User: The target is an IS110 family transposase from Snodgrassella communis.

Target sequence: MTYVGIDVSKKTLDCCVLDADNEVYLKVQNSQGGYDELMSLLVLYDDVHVCLEATGSYWQSLVEFLAANDVRVSVENPAKIHYFAKASMLRMKSDKRDALLIADYCKAMVKRPRLLLWH

Starting nanobody, numbered sequentially along the chain: QVQLVETGGGLVQAGGSLRLSCAASGSTISGYTMGWFRQAPGKEREFVATITSSGGSAYYADSVKGRFTISRDNGKNMVYLQMHSLKPEDTAIYYCAARRGGISIRPSAYDYWGQGTQVTVSS

Structure prediction before any mutation:
């Protein structure tokens, strides 16, 4: 399973792909063109699980796009990710660190039995 | 278990057209992402096209964009590859494949495979 954390902003998506020992970063526009660019990366992996925070409303178009492409998507509670960051003693100071934190949270939570918001 | 059988291969002149069909049995394909791959002699199996379970999106290898079209009919349990402007480089065995989950260009991502159909493009 390849985990992808996406830090969603009004104008941009900051993405981190965790594939075994590799971190791949991508920053794209929060628009159809940016979503197409993201898919060009995601299709290179066997199994992808995308995670993002349910903050504001800027993530909804992305989630609709990913679902239409059969991509597994989890929209997570920001408070859970925040407490996960504190437990991991991480400081959220950059877009790359934020996307990595979300991907790490997704990887840790998928290994535990629980229902995903979208699945 | 889904079983896949490709048909429609054959010999065609360069510039010609051919339509491949993939008949599925054992399960409906409505929940599966479907793909076409090909393998030329002495080469690795390569991605050609893939289509989402709903048929809403399709993705193509750069070498076939604008010339090939993947489609599906979930009601008939069929997947198709329409090929136009065929080139000798398109000569290969063409395989239909199925997977659960999102689209992927990697053969290792696909769980079910047909036996293949030969396409030969002569100059």
């Amino acid at each position: 399973m390849t985990y992808v954390g996406i830090d969603v902003s009004k104008k941009t998506l900051d993405c981190c792909v965790l594939d075994a020992d590799n971190e791949v970063y991508l920053k794209v526009q929060n628009s159809q063109g940016g979503y197409d660019e993201l898919m060009s990366l995601l299709v290179l992996y066997d199994d992808v699980h995308v995670c993002l925070e349910a903050t504001g409303s800027y993530w909804q178009s992305l989630v609709e796009f990913l679902a239409a492409n059969d991509v597994r998507v989890s929209v997570e509670n920001p408070a859970k990710i925040h407490y996960f960051a504190k437990a991991s003693m991480l400081r959220m100071k950059s877009d790359k660190r934020d996307a990595l934190l979300i991907a790490d949270y997704c990887k840790a939570m998928v290994k535990r039995p629980r229902l995903l918001l979208w699945h | 278990q889904v079983q896949l059988v490709e048909t429609g291969g054959g010999l065609v002149q360069a510039g010609g057209s051919l339509r491949l069909s993939c008949a599925a049995s054992g399960s409906t394909i409505s929940g599966y992402t479907m793909g076409w791959f090909r393998q030329a002699p002495g080469k690795e199996r390569e991605f050609v096209a893939t289509i989402t379970s709903s048929g809403g999106s399709a993705y193509y290898a750069d070498s076939v964009k604008g010339r090939f079209t993947i489609s599906r009919d979930n009601g008939k349990n069929m997947v198709y590859l329409q090929m136009h402007s065929l080139k000798p480089e398109d000569t290969a065995i063409y395989y239909c494949a199925a997977r659960r989950g999102g689209i992927s260009i990697r053969p290792s991502a696909y769980d079910y495979w047909g036996q293949g159909t030969q396409v030969t493009v002569s100059s």

Expert: Every structure and outcome here is a computed prediction, with no lab measurement behind it.

User: What does I103V/I105L/S108T do in the binder's CDR3?

Expert: Predicted binding is essentially unchanged, so the starting design remains the current lead. Val103 only grazes the target's Val43, where isoleucine packed. Leu105 keeps the backbone hydrogen bond and packing with target Val43 but loses Leu44. Thr108 still offers a hydroxyl to target Asp46, so these conservative swaps preserve the polar contacts.

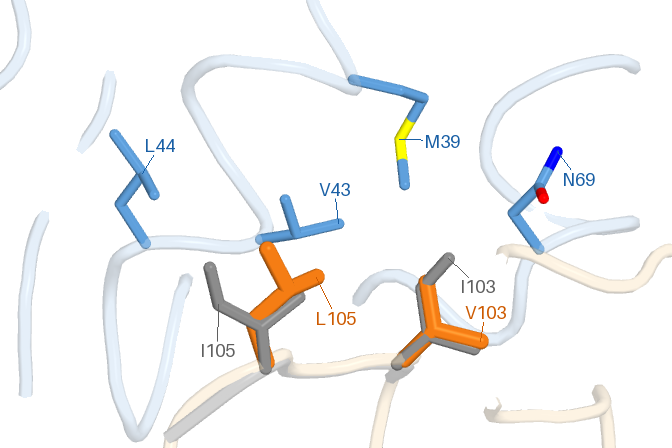
I105L and I103V near target Met39, Val43, Leu44 and Asn69, with old side chains gray, new ones orange and target residues blue. Dashes in these pictures mark polar contacts in a single prediction; the text follows the consensus of the predictions, so the two can differ.

User: What about T52K/Y59F in CDR2?

Expert: The modelled interaction gets much weaker. In the current lead, Thr52 rests against the target's Asn69, and Tyr59 hydrogen-bonds to it while leaning on target Met39. Phenylalanine lacks that hydroxyl and lysine may be too long, but the mutant has no reliable placement to check this against.

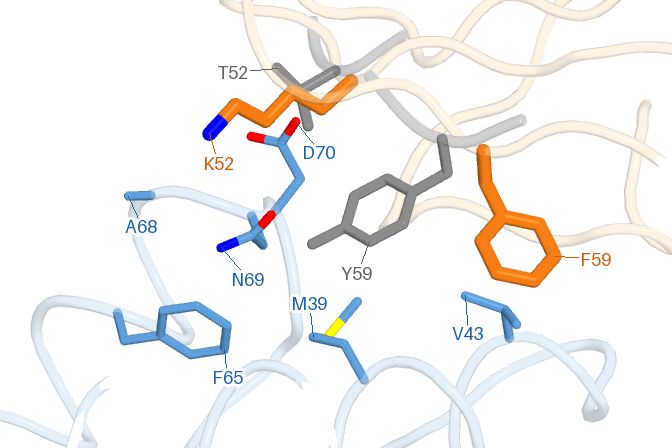
Y59F and T52K near target Met39, Ala68 and Asn69.

User: And R106V/S108I in CDR3?

Expert: This mutant scores far below the current lead, and its position on the target is uncertain. Arg106 lies along the target's Leu44, Tyr45 and Asp46, forming a salt bridge with the aspartate, which Ser108 also hydrogen-bonds. Two hydrocarbon side chains would deprive that carboxylate of both partners.

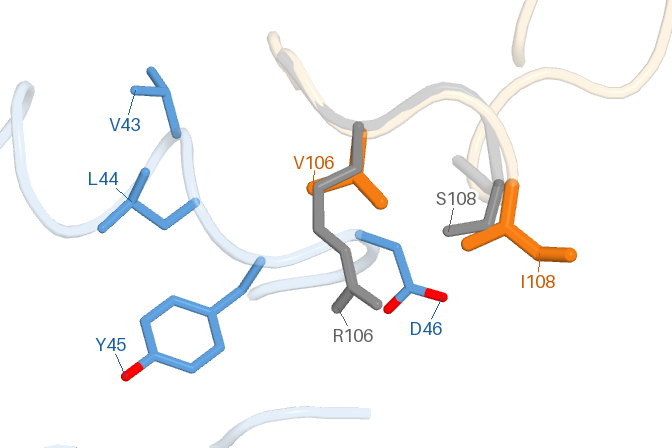
R106V and S108I beside target Leu44, Tyr45 and Asp46.

User: How does S57D/Y59I/R99N fare?

Expert: It is predicted to impair binding severely. Ser57 and Tyr59 normally hydrogen-bond to the target's Asn69, while Arg99 in CDR3 pairs with target Asp47 and bonds to the Asp46 backbone. Asparagine has neither arginine's charge nor its reach, but with three edits and no dependable structure, the cause stays open.

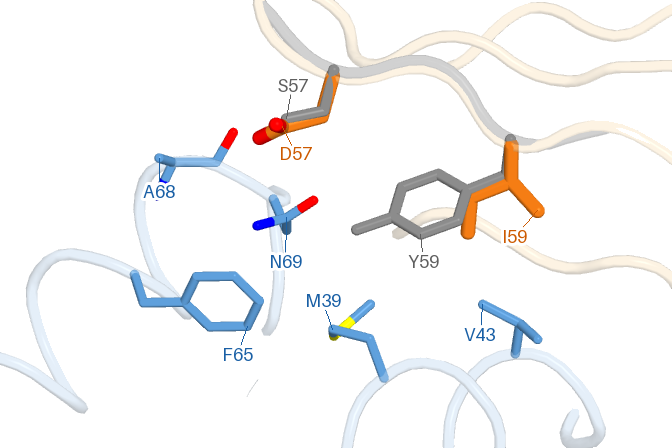
Y59I and S57D near target Met39 and Asn69, with the mutant laid onto the current lead's pose.

User: What happens with T52M/S57L?

Expert: Predicted binding is greatly reduced, and no clear arrangement emerges. Both original CDR2 residues are small and polar, and both meet the target's Asn69. Larger, greasy side chains cannot replace Ser57's hydrogen bond and probably suit that amide poorly.

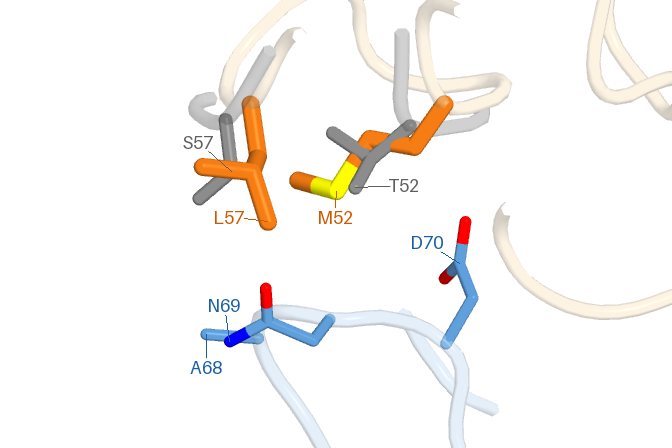
T52M and S57L beside target Ala68, Asn69 and Asp70.

User: What is the effect of S104R/I105L?

Expert: The pair is predicted to destabilize the complex strongly, leaving its geometry unresolved. Ser104 in CDR3 hydrogen-bonds to the target backbone at Val43 and Tyr45, next to where Ile105 packs. Since Leu105 was tolerated earlier, suspicion falls on arginine, which may not fit so close to the main chain.

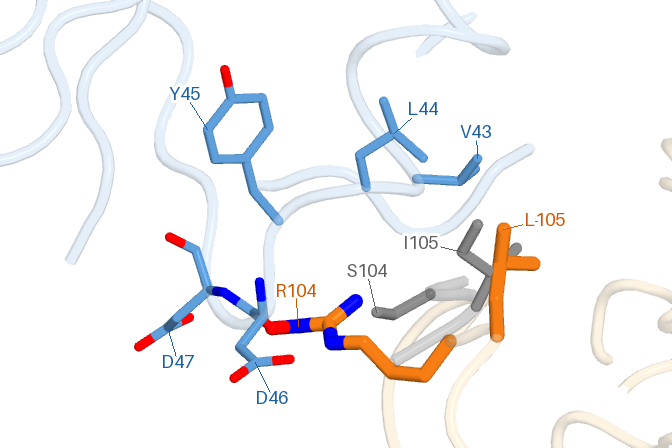
S104R and I105L near target Val43, Leu44, Tyr45 and Asp46.

User: And S104I/A109M?

Expert: The mutant scores far below the current lead and cannot be placed reliably. Isoleucine has no hydroxyl for Ser104's bonds to the target backbone. Methionine also adds bulk where little Ala109 sits against target Asp46, so either edit could be responsible.

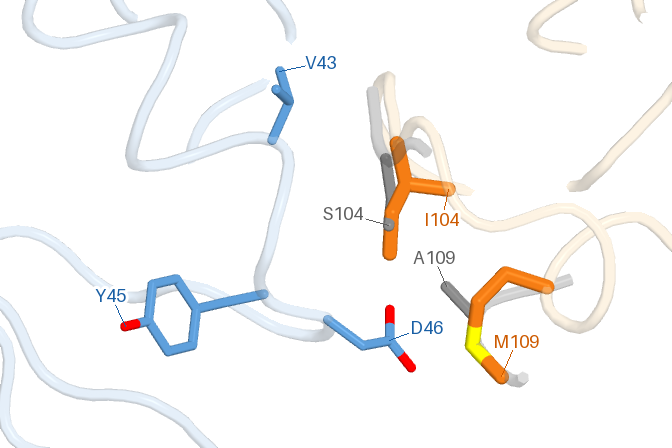
S104I and A109M near target Val43, Tyr45 and Asp46.

User: What does G102E/S108I do?

Expert: The modelled interaction weakens sharply, with no trustworthy structure. Gly102 in CDR3 makes a backbone-to-backbone hydrogen bond with the target's Asp70. Glutamate would bring bulk and negative charge to an already acidic patch, while Ile108 gives up the hydrogen bond to target Asp46.

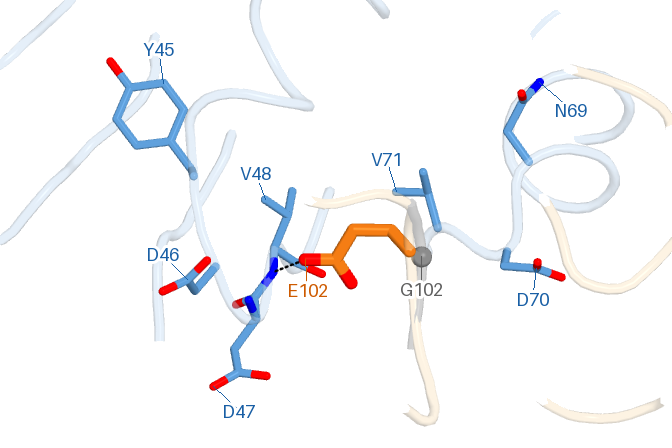
G102E near target Asp46, Asp47, Asp70 and Val71.

User: How about S57V/S108G?

Expert: Predicted binding is reduced, and the pose is uncertain. Each edit removes a hydroxyl: Ser57's bonds to the target's Asn69, and Ser108's to target Asp46. Neither replacement is large, so lost hydrogen bonds seem a likelier explanation than crowding.

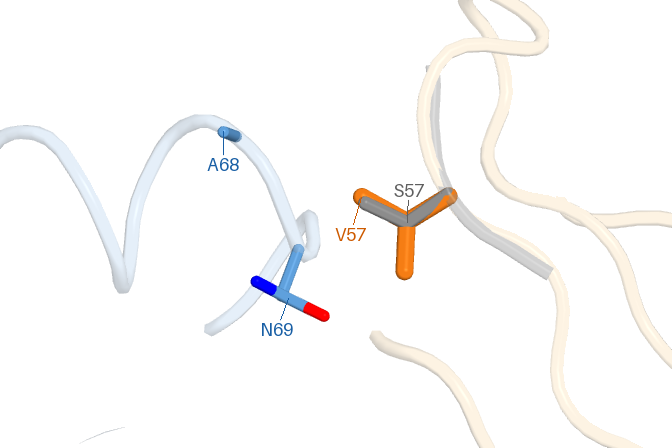
S57V beside target Ala68 and Asn69.

User: What comes of I103T/I105V/R106S?

Expert: These CDR3 edits are predicted to impair binding. The two isoleucines cover the target's Val43, with Ile105 also reaching Leu44, and Arg106 pairs with target Asp46. Shortening all three plausibly costs both packing and the salt bridge, though the new contacts cannot be read with confidence.

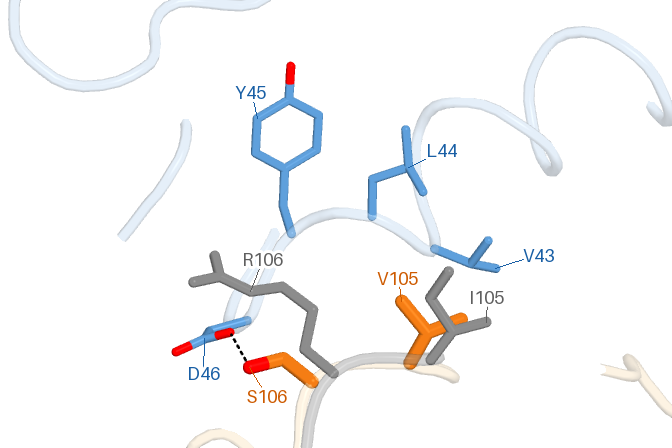
I105V and R106S along target Val43, Leu44, Tyr45 and Asp46.

User: And S53N/G102D/A109Y?

Expert: This mutant scores far below the current lead, without a settled binding mode. Ser53 in CDR2 and Gly102 both hydrogen-bond to the target's Asp70, and Ala109 touches target Asp46. All three positions grow, and Asp102 may also be repelled by the nearby carboxylates.

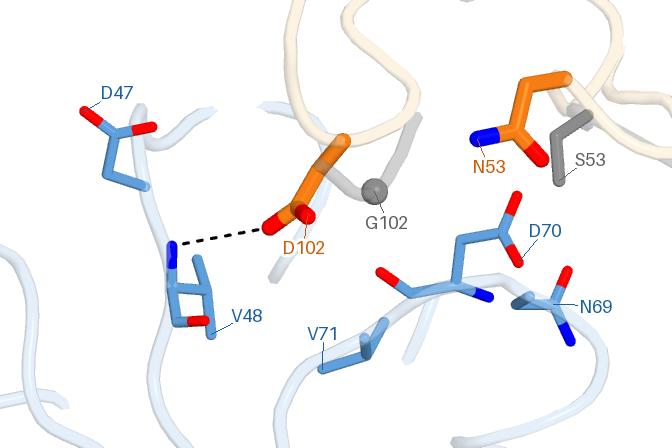
G102D and S53N near target Asp47, Asn69 and Asp70.

User: What does Y59F/S104N/S108N give?

Expert: Predicted binding drops steeply, and the model offers no firm placement. The edits remove hydroxyls that bond to the target's Asn69, its Val43 and Tyr45 backbone, and Asp46, respectively. Asparagine can hydrogen-bond too, but its longer, planar amide may not reproduce serine's geometry.

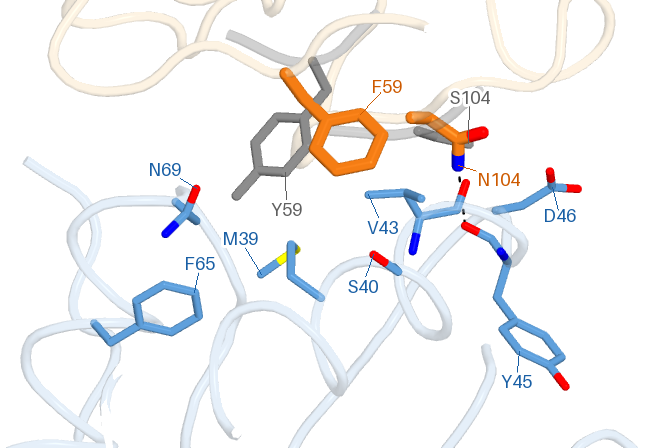
S104N and Y59F near target Met39, Val43, Tyr45 and Asn69.

User: What about T33R/T52N, in CDR1 and CDR2?

Expert: Predicted binding is greatly improved, and this mutant becomes the current lead. Thr33 hardly reached the target's Asp70, whereas Arg33 forms a salt bridge with it and bonds to the Asn69 backbone. Asn52 trades packing on target Asn69 for a hydrogen bond to the Ala68 backbone, so a compact amide seems to suit this loop.

Elsewhere in the binder, Ile103 gains a backbone bond with target Asn69, Ser53 loses its bonds to Asp70, and Tyr59 now rests on Val43. Neither edit can be credited alone.

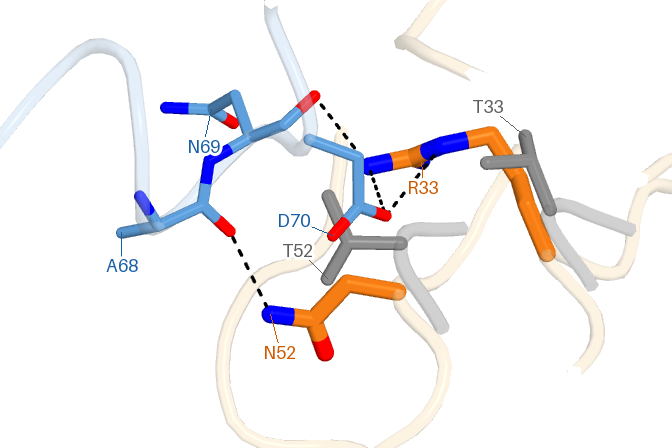
T52N and T33R beside target Ala68, Asn69 and Asp70.

User: On that background, what does Y59W/G102Q do?

Expert: It is predicted to destabilize the complex greatly, and the resulting pose is unreliable. Tryptophan enlarges the ring lying on the target's Val43, and glutamine adds a side chain where Gly102's backbone meets target Asp70. Glutamine is neutral, hinting that the trouble at 102 may go beyond charge.

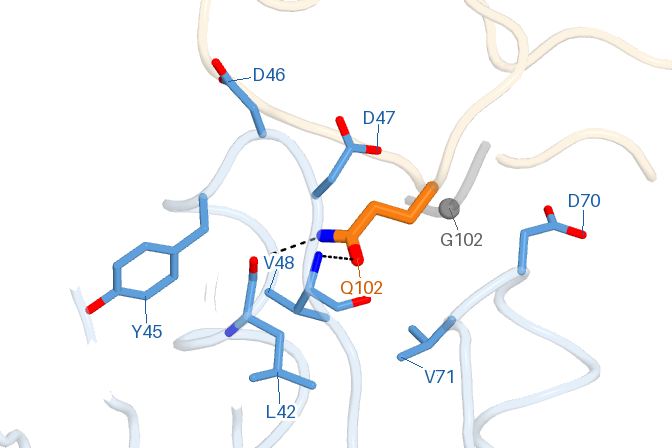
G102Q near target Asp46, Asp47, Asp70 and Val71.

User: And G102S/I103L/A109S?

Expert: The modelled interaction gets much weaker. Leu103 keeps isoleucine's contacts with the target's Met39, Val43 and Asn69, and Ser109 turns packing on target Asp46 into a hydrogen bond. Ser102, however, touches target Val71 and loses the backbone bond to Asp70. That is the most visible loss, suggesting that even a small side chain disturbs the loop here, although the edit is not isolated.

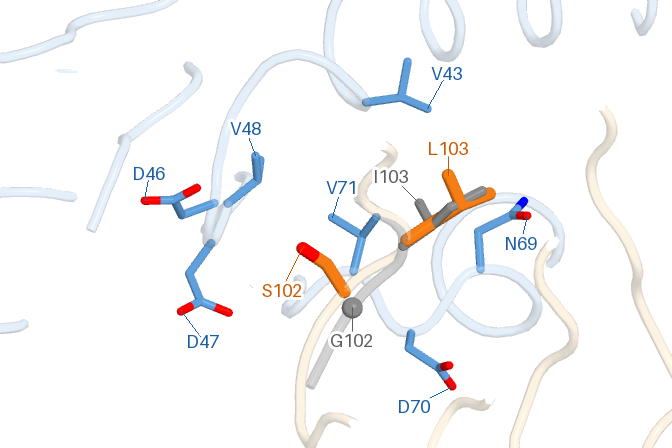
I103L and G102S near target Val43, Asn69, Asp70 and Val71.

User: How does S57N/Y59I compare?

Expert: It scores below the current lead. Asn57 preserves serine's hydrogen bond to the target's Asn69. Ile59 loses tyrosine's packing on target Val43 and merely brushes Met39 and Asn69, so the missing reach of the ring is the likelier cause.

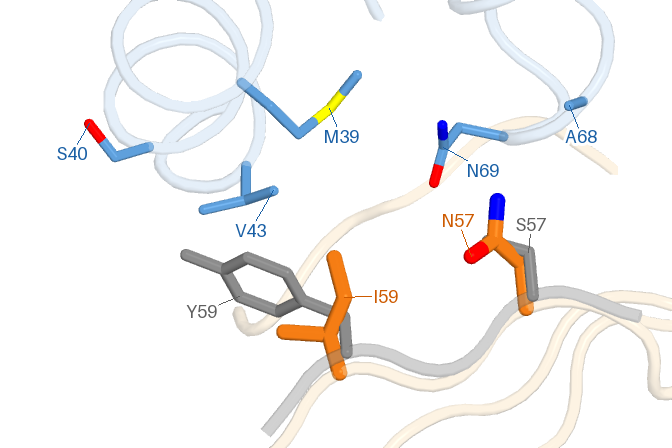
Y59I and S57N near target Met39, Val43 and Asn69.

User: What does R33T/I103M/I105T do?

Expert: It is predicted to improve binding, and it takes over as the current lead. Restoring Thr33 gives up arginine's bonds to the target's Asn69 and Asp70, but Ser53 regains its bonds to Asp70, and Asn52 adds one to Asn69. Met103 packs only on target Met39, dropping its Val43 and Asn69 contacts. Thr105 loses target Leu44 but keeps the packing and backbone bond with Val43, and its hydroxyl adds another bond to that backbone.

The new hydrogen bonds may outweigh the losses, though the edits cannot be separated. Arg33 is evidently dispensable in this combination.

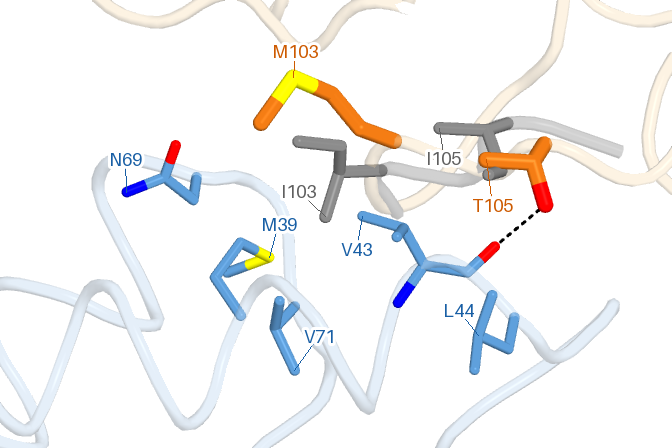
I103M and I105T near target Met39, Val43, Leu44 and Asn69.

User: What about S57R/G101I/R106P?

Expert: Predicted binding is greatly reduced, with no credible pose. Arginine replaces the small serine bonded to the target's Asn69, and isoleucine adds bulk where Gly101 in CDR3 skims target Asp70. Proline removes Arg106's salt bridge to target Asp46 and restricts the backbone, so any of the three could contribute.

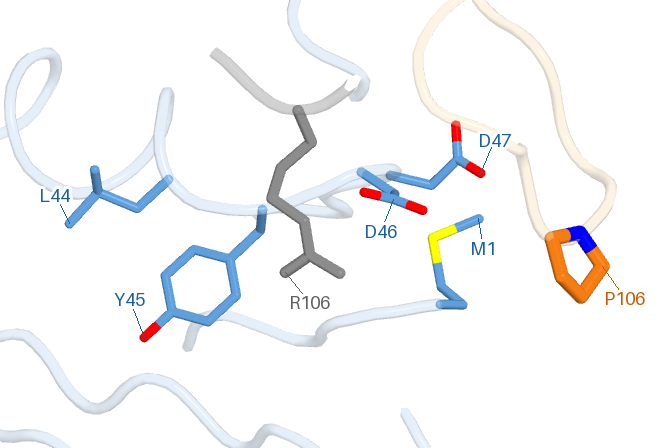
R106P near target Leu44, Tyr45 and Asp46, with the mutant laid onto the current lead's pose.

User: Which design is best overall?

Expert: The one carrying T52N/I103M/I105T, with position 33 back at threonine. It scores far above the starting nanobody, and its interface is confidently predicted.

Final sequence: QVQLVETGGGLVQAGGSLRLSCAASGSTISGYTMGWFRQAPGKEREFVATINSSGGSAYYADSVKGRFTISRDNGKNMVYLQMHSLKPEDTAIYYCAARRGGMSTRPSAYDYWGQGTQVTVSS

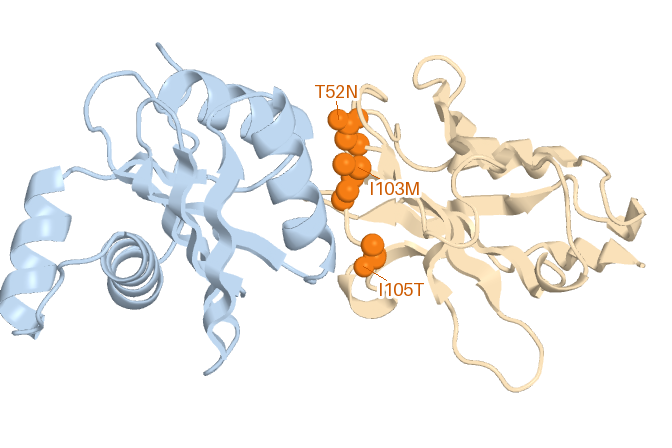
The whole final complex, with the target pale blue, the binder pale orange and the side chains changed by T52N/I103M/I105T as orange spheres.

User: So what does this target want from a binder?

Expert: Edits always came in groups, so preferences at single positions are inferences. At the target's Ala68, Asn69 and Asp70, the predictions favor compact polar CDR2 residues, namely Asn52, Ser53 and Ser57, along with Gly102 for a close backbone contact.

On the target helix bearing Met39 and Val43, they favor the binder's Tyr59 ring and a hydrophobic residue at 103, methionine in the best design. Ser104 and Thr105 supply small hydroxyl side chains for the target backbone there. The acidic Asp46 and Asp47 of the target are matched by binder Arg106 and Arg99, with serine or threonine at 108 and alanine at 109.

The predictions argue against long or greasy residues at binder positions 52 and 57, any side chain at 102, and replacing Tyr59, Ser104 or either of those arginines. Every mutant making such a change has weaker predicted binding than the design it came from.